# Interface mutations in a minibinder against an XRE-family regulator

A loop phenylalanine stood out at the target site, offering an aromatic ring among the aliphatic side chains of nearby helices. The target was an Actinomycetes transcriptional regulator of the XRE family with a cupin sensor, possibly represented by only one domain, and the binder was a 67-residue helical protein. All structures and outcomes were computed predictions, and none was tested experimentally.

Target sequence: MVDEVIETAGRQLRLLRQSRGLTLAELAGHTGLSDGYLSSVERGTTSPSLSSLATIAAVLGSDMSVFFPTTTRGHVHVHRAAGEDHLRIAAGSNETYTILSARSVAPNFTGLIEDIGPAAEDTTYSFFGERFLVMLTGAIELQIDTTTYRLGAGQMIHYSAHPNHRLRVVSDHPAQILWVVTPALL

Starting binder sequence: SNKTPAEIRAELLAALMEAAIELKKLFGDKFPIGQMQSAIKKVNNIVELRFLIMIGKDEVEELKRQQ

This is the structural model for those sequences.
């Protein structure tokens, strides 16, 4: 996970440096960093410091976001069920999110699985963007503004997240929900 | 109580900005805090944000130890 981030940043550094026609020695001269350090960062063998990334990007006429590219093409990420290093976010005692989107790819949306139990607290939310969900197991009530929608396994809904909304589990067992959200959150 | 992915991302952005502010205090005008503020909003992936927070906090701790 972290190794992939380091390797991606290193590849982007090399690409950006080369697009500017700079050698490692020239970039070292402009940044005040050593040739060896820059080389090891490009190869992904050294984790860069935050100030080094900021300095390198500034010298190259960019900001450090270039080392963490957003792309909607050219990358395929296949998730396997067994033994995977999915990013999991615990969001309270009875709710977890599993991020399905590739960490090295920032698509126009984020795919995720939510596991949520009947005792999970519900909270009213309002966000920018759109939500699409598919119920995988269990059942929920989703209140959007003043209207309540009941959804069970296999059912789905697409809605604007801007109106106040809240979700609660109405099955006597946990619900599992596949979400697609825009804009990309992660 | 329970946080959405958007709320979690907002917390990570704030944590990264905190690390950047500490680096600004330690480096002064050499740290491009303004470019940092605009850049971190373009980093959408939570793993990348956590990585940036980690390396930022590690750098702050190392610099404080050198005092």
């Amino acid at each position: 996970m972290v190794d992939e981030v380091i390797e991606t940043a290193g590849r982007q550094l090399r690409l950006l440096r080369q697009s500017r026609g700079l050698t490692l020695a020239e970039l070292a001269g402009h940044t005040g960093l050593s040739d060896g350090y820059l080389s090891s960062v490009e190869r992904g063998t050294t984790s860069p410091s935050l100030s080094s990334l900021a300095t390198i990007a500034a010298v190259l006429g960019s900001d450090m976001s270039v080392f963490f590219p957003t792309t909607t093409r050219g990358h395929v990420h296949v998730h396997r069920a067994a033994g995977e290093d999915h990013l999991r976010i615990a969001a309270g005692s009875n709710e977890t999110y599993t991020i399905l989107s590739a960490r090295s790819v920032a698509p126009n949306f984020t795919g995720l699985i939510e596991d949520i139990g009947p005792a999970a607290e519900d909270t009213t939310y309002s966000f920018f963007g759109e939500r699409f969900l598919v119920m995988l197991t269990g059942a929920i009530e989703l209140q959007i503004d003043t209207t309540t929608y009941r959804l069970g396994a296999g059912q789905m809904i697409h809605y604007s997240a801007h109106p106040n909304h809240r979700l609660r589990v109405v099955s006597d067992h946990p619900a599992q929900i596949l979400w697609v959200v825009t804009p990309a959150l992660l | 109580s329970n946080k959405t992915p958007a709320e979690i991302r907002a917390e990570l952005l704030a944590a990264l900005m905190e690390a950047a502010i500490e680096l600004k205090k330690l480096f002064g005008d050499k740290f491009p805090i303004g470019q940092m503020q605009s850049a971190i909003k373009k980093v959408n992936n939570i793993v990348e944000l956590r990585f940036l927070i980690m390396i930022g906090k590690d750098e702050v701790e190392e610099l404080k130890r050198q005092q």

In the starting model, the binder's third helix set Phe51 against target Val2, Val5, Ile6 and Phe68, and its Glu59 hydrogen-bonded to target Leu50 and Ser51. Binder Lys42 formed a salt bridge with target Asp63. Each trial mutated the incumbent, the best design up to that point, and was compared with it.

## Ile8Phe and Ile46Trp

The Ile8Phe/Ile46Trp variant's predicted engagement with the target faded sharply, and the incumbent was retained. Both isoleucines, in the binder's first and third helices, had rested on target Ile89. The variant could not be placed reliably. Larger aromatic rings may have crowded this aliphatic contact, although neither mutation was tested alone.

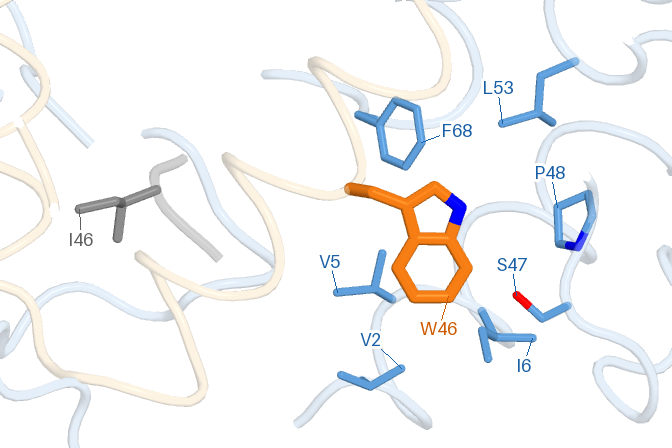
Ile46Trp overlaid on the earlier pose near target Val2, Val5, Ile6 and Phe68, with the old side chain gray, the new one orange and target residues blue. In every panel, a dashed line is a polar contact in that particular model; a bond that most other predictions lack is treated as absent in the text.

## Leu23Phe and Ala39Lys

For Leu23Phe with Ala39Lys, the model expected binding to fall steeply, and both were dropped. Binder Leu23, in the first helix, had touched target Leu50, while Ala39, in the second, had met target Asp63. Lysine could in principle pair with that aspartate, but no dependable pose emerged. Added bulk at either position was a possible cause.

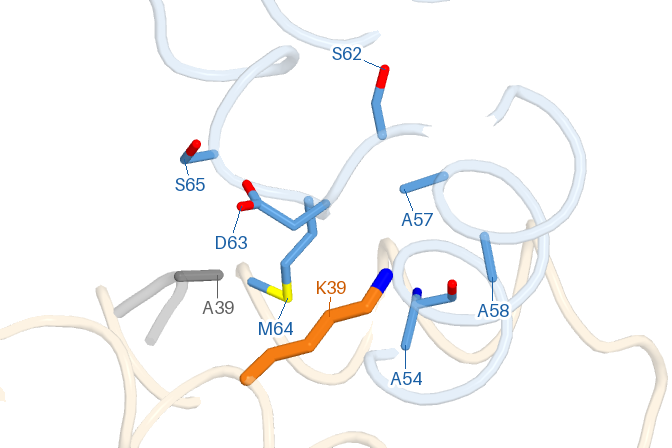
Ala39Lys overlaid on the earlier pose near target Ser62, Asp63 and Met64.

## Pro32His and Asn45Val

With Pro32His and Asn45Val, the design ranked far below the incumbent in predicted binding and was discarded. Both positions lay in binder loops: Pro32 had contacted target Ala54, whereas Asn45 had no consistent partner. The new binding mode was uncertain, so contacts did not explain the loss.

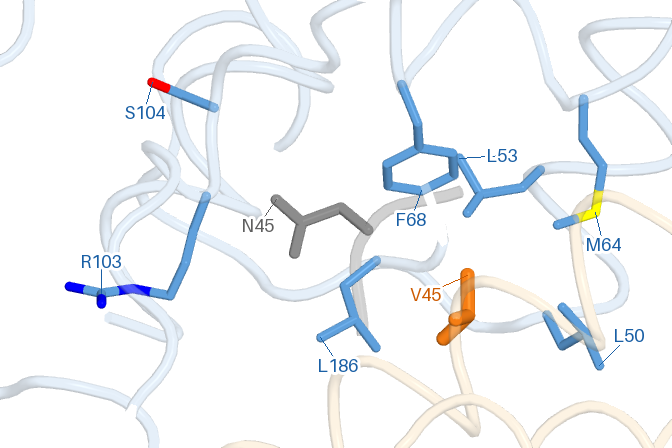
Asn45Val overlaid on the earlier pose with target Phe68, Arg103 and Leu186.

## Asn2Pro

The Asn2Pro variant's predicted engagement remained about steady, leaving the incumbent in place. Asn2, in the binder's N-terminal loop, had only grazed target Glu95 and Tyr125. Proline lay against target Tyr97 and Trp179, while binder Ser1 reached target Tyr125 and binder Pro5 reached target Leu185. Proline often stacks well on aromatic rings, but these contacts brought no evident advantage.

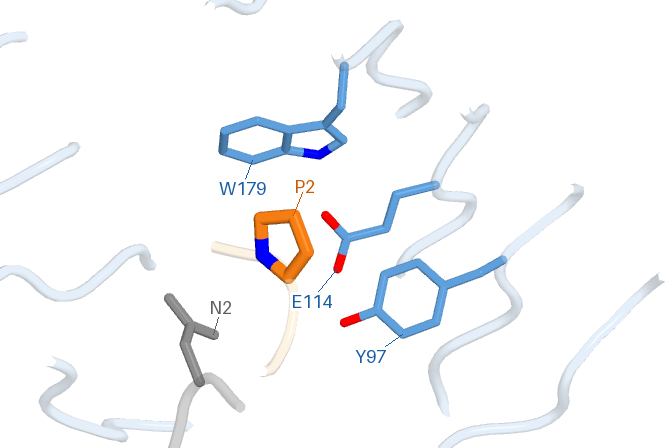
Asn2Pro near target Tyr97, Glu114 and Trp179, with the old binder overlaid on the new pose.

## Pro5Leu and Asn45Phe

For Pro5Leu with Asn45Phe, binding was expected to drop substantially, and neither was kept. Pro5, at the start of the binder's first helix, had contacted target Tyr97 and Leu112, and loop residue Asn45 had lacked a stable partner. No reliable complex resulted. Losing either proline's rigidity or the loop's polar amide may have disturbed the binder's shape.

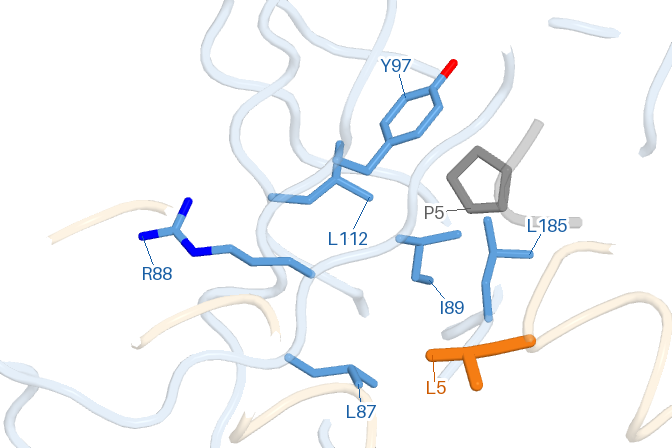
Pro5Leu overlaid on the earlier pose near target Ile89, Tyr97 and Leu112.

## Ile46Lys

With Ile46Lys, predicted binding ranked far below that of the incumbent, which stood. The mutation put a charge where the binder's third helix had made a nonpolar contact with target Ile89, and the model found no convincing placement. This suggested that the position tolerated a positive charge poorly.

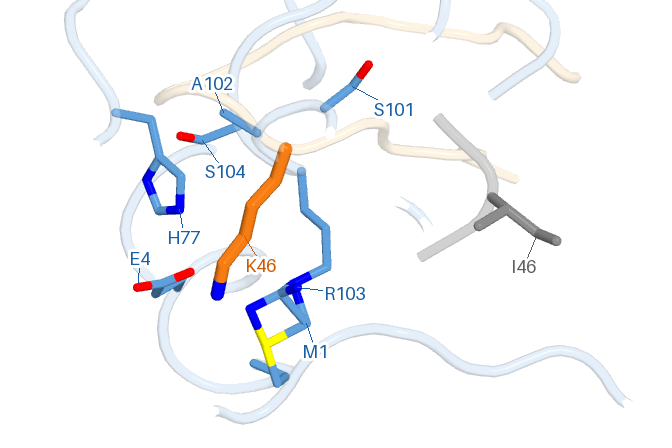
Ile46Lys overlaid on the earlier pose with target Met1, Glu4 and Arg103.

## Pro32His and Met36Val

The Pro32His/Met36Val variant's predicted engagement intensified greatly, and it became the incumbent. In the binder's loop, proline had touched only target Ala54, whereas histidine also covered Thr55 and Ala58. In the second helix, the shorter Val36 kept methionine's contact with target Leu50 but gave up Met64.

Binder Gln35 gained target Ala54 and Ala57, and binder Pro5 gained target Leu185. Binder Ala39 and Leu52 lost target Asp63 and Met64, respectively. A broader ring beside a smaller hydrophobic residue may have seated the binder better along the target helix, but the contributions were not separated. The result also cast suspicion on Asn45Val in the earlier Pro32His pairing.

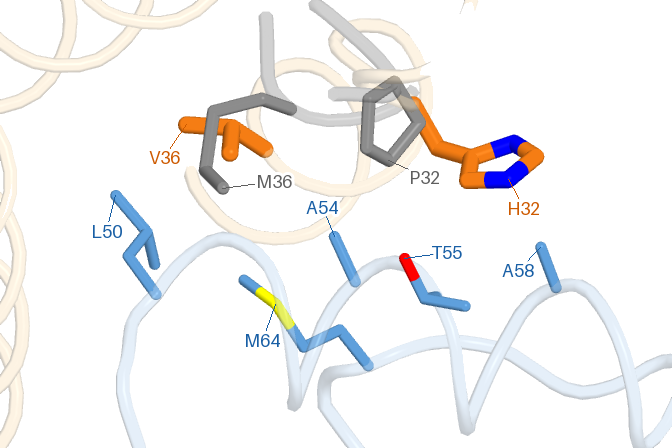
Pro32His and Met36Val with target Leu50, Ala54, Thr55, Ala58 and Met64.

## Glu48Gln

For Glu48Gln, the model expected binding to rise, and the mutation was carried forward. Glutamate in the binder's third helix had lain against target Val5 and Phe68. Glutamine left Val5, retained Phe68 and hydrogen-bonded to the backbone of target Pro69. Unlike a carboxylate, its amide can donate a hydrogen bond to a carbonyl, which plausibly explained the gain, along with removal of a charge from nonpolar surroundings.

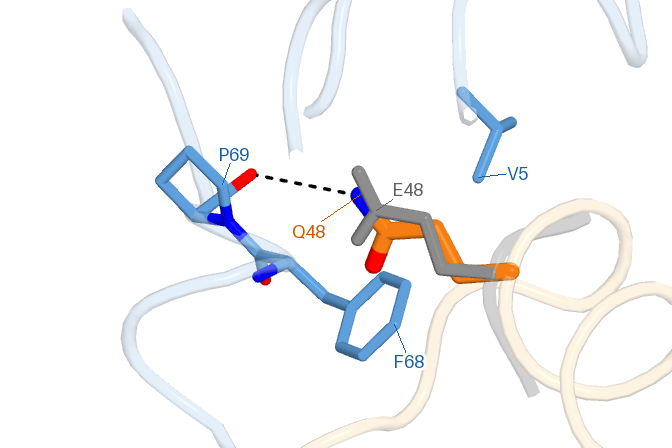
Glu48Gln with target Val5, Phe68 and Pro69.

## Gln35Tyr and Glu59His

With Gln35Tyr and Glu59His, the design fell far below the incumbent in modelled binding and was set aside. Second-helix Gln35 had contacted target Ala54, Ala57 and Met64 and hydrogen-bonded to the backbone of Ser62 and Met64. Third-helix Glu59 had bonded to the backbone of target Leu50 and Ser51 and to the Ser51 hydroxyl. The variant lacked a trustworthy pose, perhaps because a ring could not reproduce one or both sets of bonds.

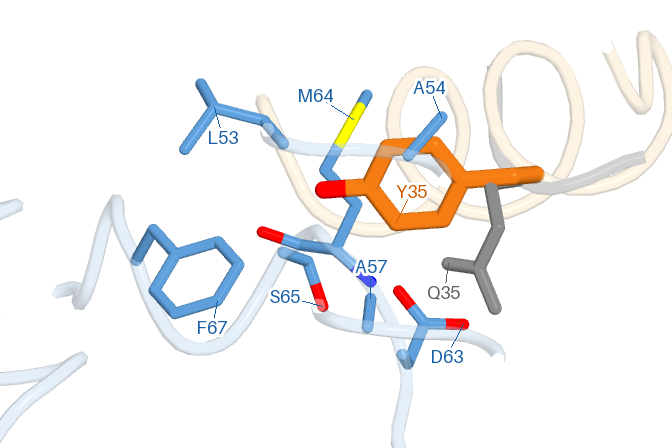
Gln35Tyr overlaid on the earlier pose near target Ala54, Ala57 and Met64.

## Ile8Ala

The Ile8Ala variant's computed engagement was essentially unchanged, and it was not adopted. Shortening this first-helix side chain removed its steady contact with target Ile89, implying that the contact contributed little in this incumbent.

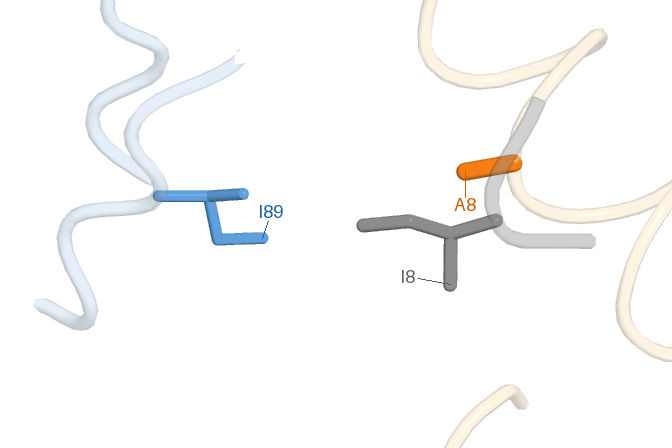
Ile8Ala with target Ile89.

## Asn45Ile

For Asn45Ile, the model expected a large fall in binding, so asparagine stayed. In the incumbent, this binder loop residue touched target Leu186; with isoleucine, the complex was poorly defined. Valine and phenylalanine here had accompanied similar losses, and this trial isolated the position. The loop may have needed asparagine's polarity or its ability to adopt unusual backbone angles.

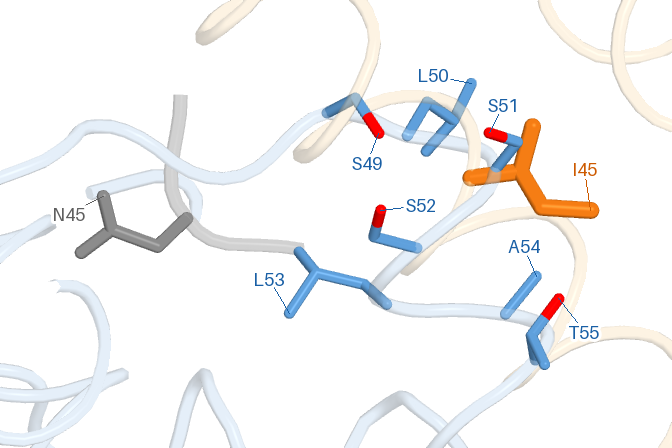
Asn45Ile overlaid on the earlier pose with target Leu50, Ser51 and Ala54.

## Val36Trp

With Val36Trp, predicted binding ranked far beneath the incumbent's, and the variant was rejected. Valine in the binder's second helix had sat against target Leu50, whereas tryptophan yielded no secure placement. Since both methionine and valine had been accommodated, the rigid indole was probably too bulky.

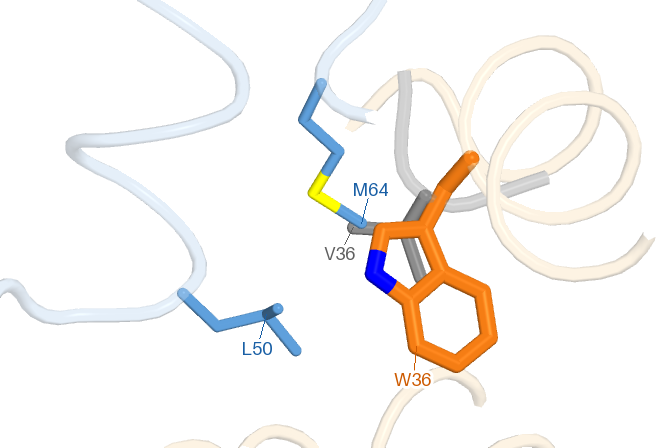
Val36Trp with target Leu50 and Met64.

## Pro5Leu and Phe51Gly

The Pro5Leu/Phe51Gly variant's predicted engagement weakened greatly, and the incumbent remained. Binder Phe51 had spanned target Val2, Val5, Ile6, Pro48 and Phe68, while glycine merely brushed Val2. Binder position 5 moved from target Tyr97 to Leu185, and binder Ile55 gained target Ser49. Uncovering the hydrophobic patch was the likeliest cause, though Pro5Leu may have contributed.

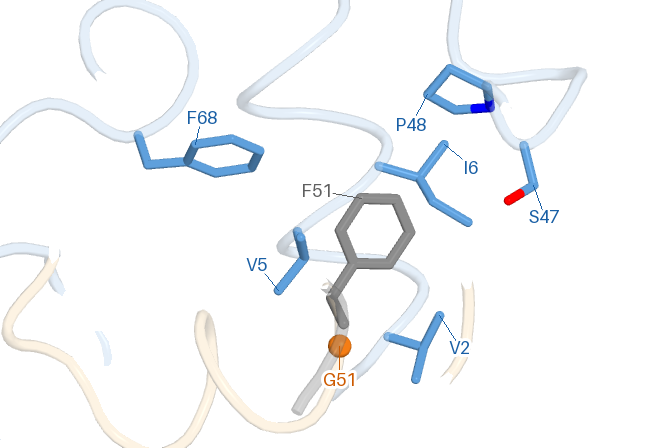
Phe51Gly with target Val2, Val5, Ile6, Pro48 and Phe68.

## His32Ile and Phe51Val

For His32Ile with Phe51Val, binding was expected to fall, and neither was retained. Binder Ile32 only skimmed target Ala54, Thr55 and Ala58, which histidine had covered. Binder Val51 held target Val2, Val5 and Ile6 but no longer reached Pro48 or Phe68.

Binder Ser38 also lost its hydrogen bond to target Asp63. New contacts from binder Gln35, Ala39 and Met54 to target Asp63, Met64 and Val2, respectively, did not compensate. Valine's partial coverage may explain why the loss was milder than with glycine, although the accompanying mutations differed.

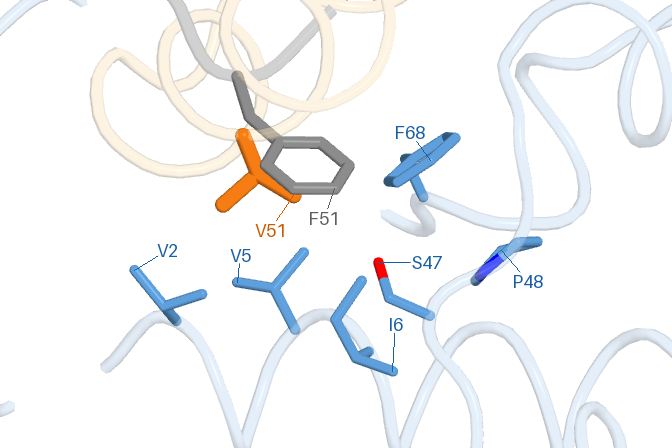
Phe51Val with target Val2, Val5, Ile6, Pro48 and Phe68.

## Asn2Trp and Ile46Tyr

With Asn2Trp and Ile46Tyr, the design ranked alongside the incumbent in predicted binding and did not replace it. Binder Asn2 had scarcely met target Ala91 and Gly92, whereas tryptophan lay along Ile89 through Gly92. Binder Tyr46 firmed up isoleucine's marginal contact with target Leu185 and Leu186. An aromatic residue was therefore tolerable at position 46 in this setting, but the extra contact brought no clear benefit.

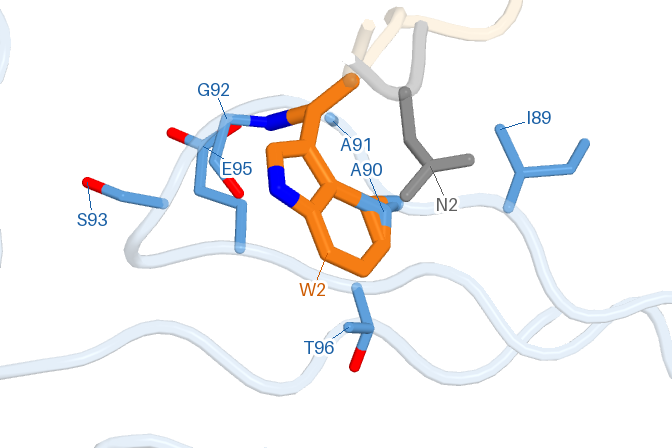
Asn2Trp with target Ile89, Ala90, Ala91 and Gly92.

## Leu13Lys and Ile53Val

The Leu13Lys/Ile53Val variant's predicted engagement intensified, making it the incumbent. Neither position, in the binder's first and third helices, contacted the target consistently before or after mutation. The pose shifted, however, and binder Leu16 reached target Leu50. Direct contacts did not explain the gain, which may have reflected altered packing between the binder's helices.

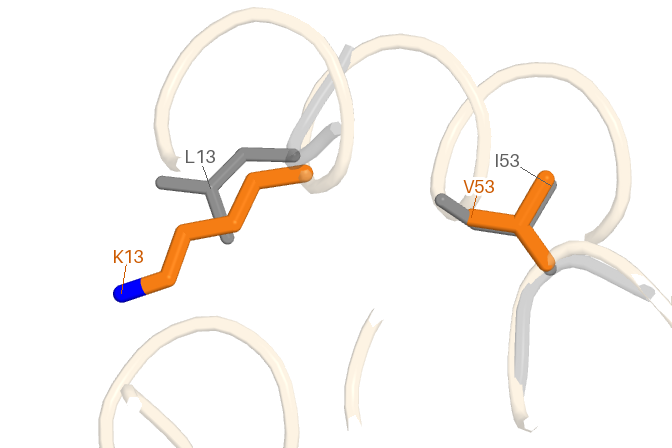
Leu13Lys and Ile53Val, with no target residue near enough to be drawn.

## Leu13Lys, Pro32His, Met36Val, Glu48Gln and Ile53Val together

The best design carried these five mutations. It ranked far above the start in predicted binding, and its interface was modelled with confidence.

Final binder sequence: SNKTPAEIRAELKAALMEAAIELKKLFGDKFHIGQVQSAIKKVNNIVQLRFLVMIGKDEVEELKRQQ

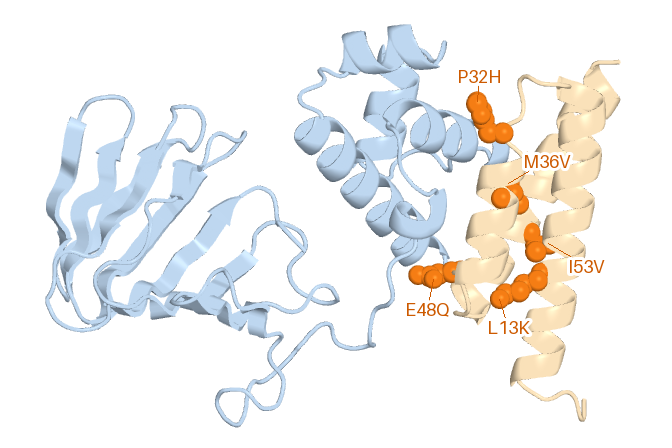
The final complex, with the target pale blue, the binder pale orange and the mutated side chains as orange spheres.

The predictions favored a hydrophobic center, with a large side chain such as phenylalanine at binder position 51 covering target Val2, Val5, Ile6 and Phe68. Binder Leu52 also met Phe68, while aliphatic binder residues Leu16, Leu23, Val36 and Ile55 surrounded target Leu50. Histidine at binder position 32, paired with the compact Val36, suited the target helix at Ala54, Thr55 and Ala58.

Around this center, the favored designs hydrogen-bonded to the target backbone through amides at binder positions 35 and 48 and a carboxylate at 59. Binder Ser38 and Lys42 supplied a hydroxyl and a positive charge for target Asp63.

The predictions argued against tryptophan at binder position 36, hydrophobic replacements for Asn45 and lysine at 46. On the evidence of paired mutations, they also disfavored shrinking Phe51 or placing rings at 35 and 59. Extra contact at the binder's N-terminus offered no clear predicted gain.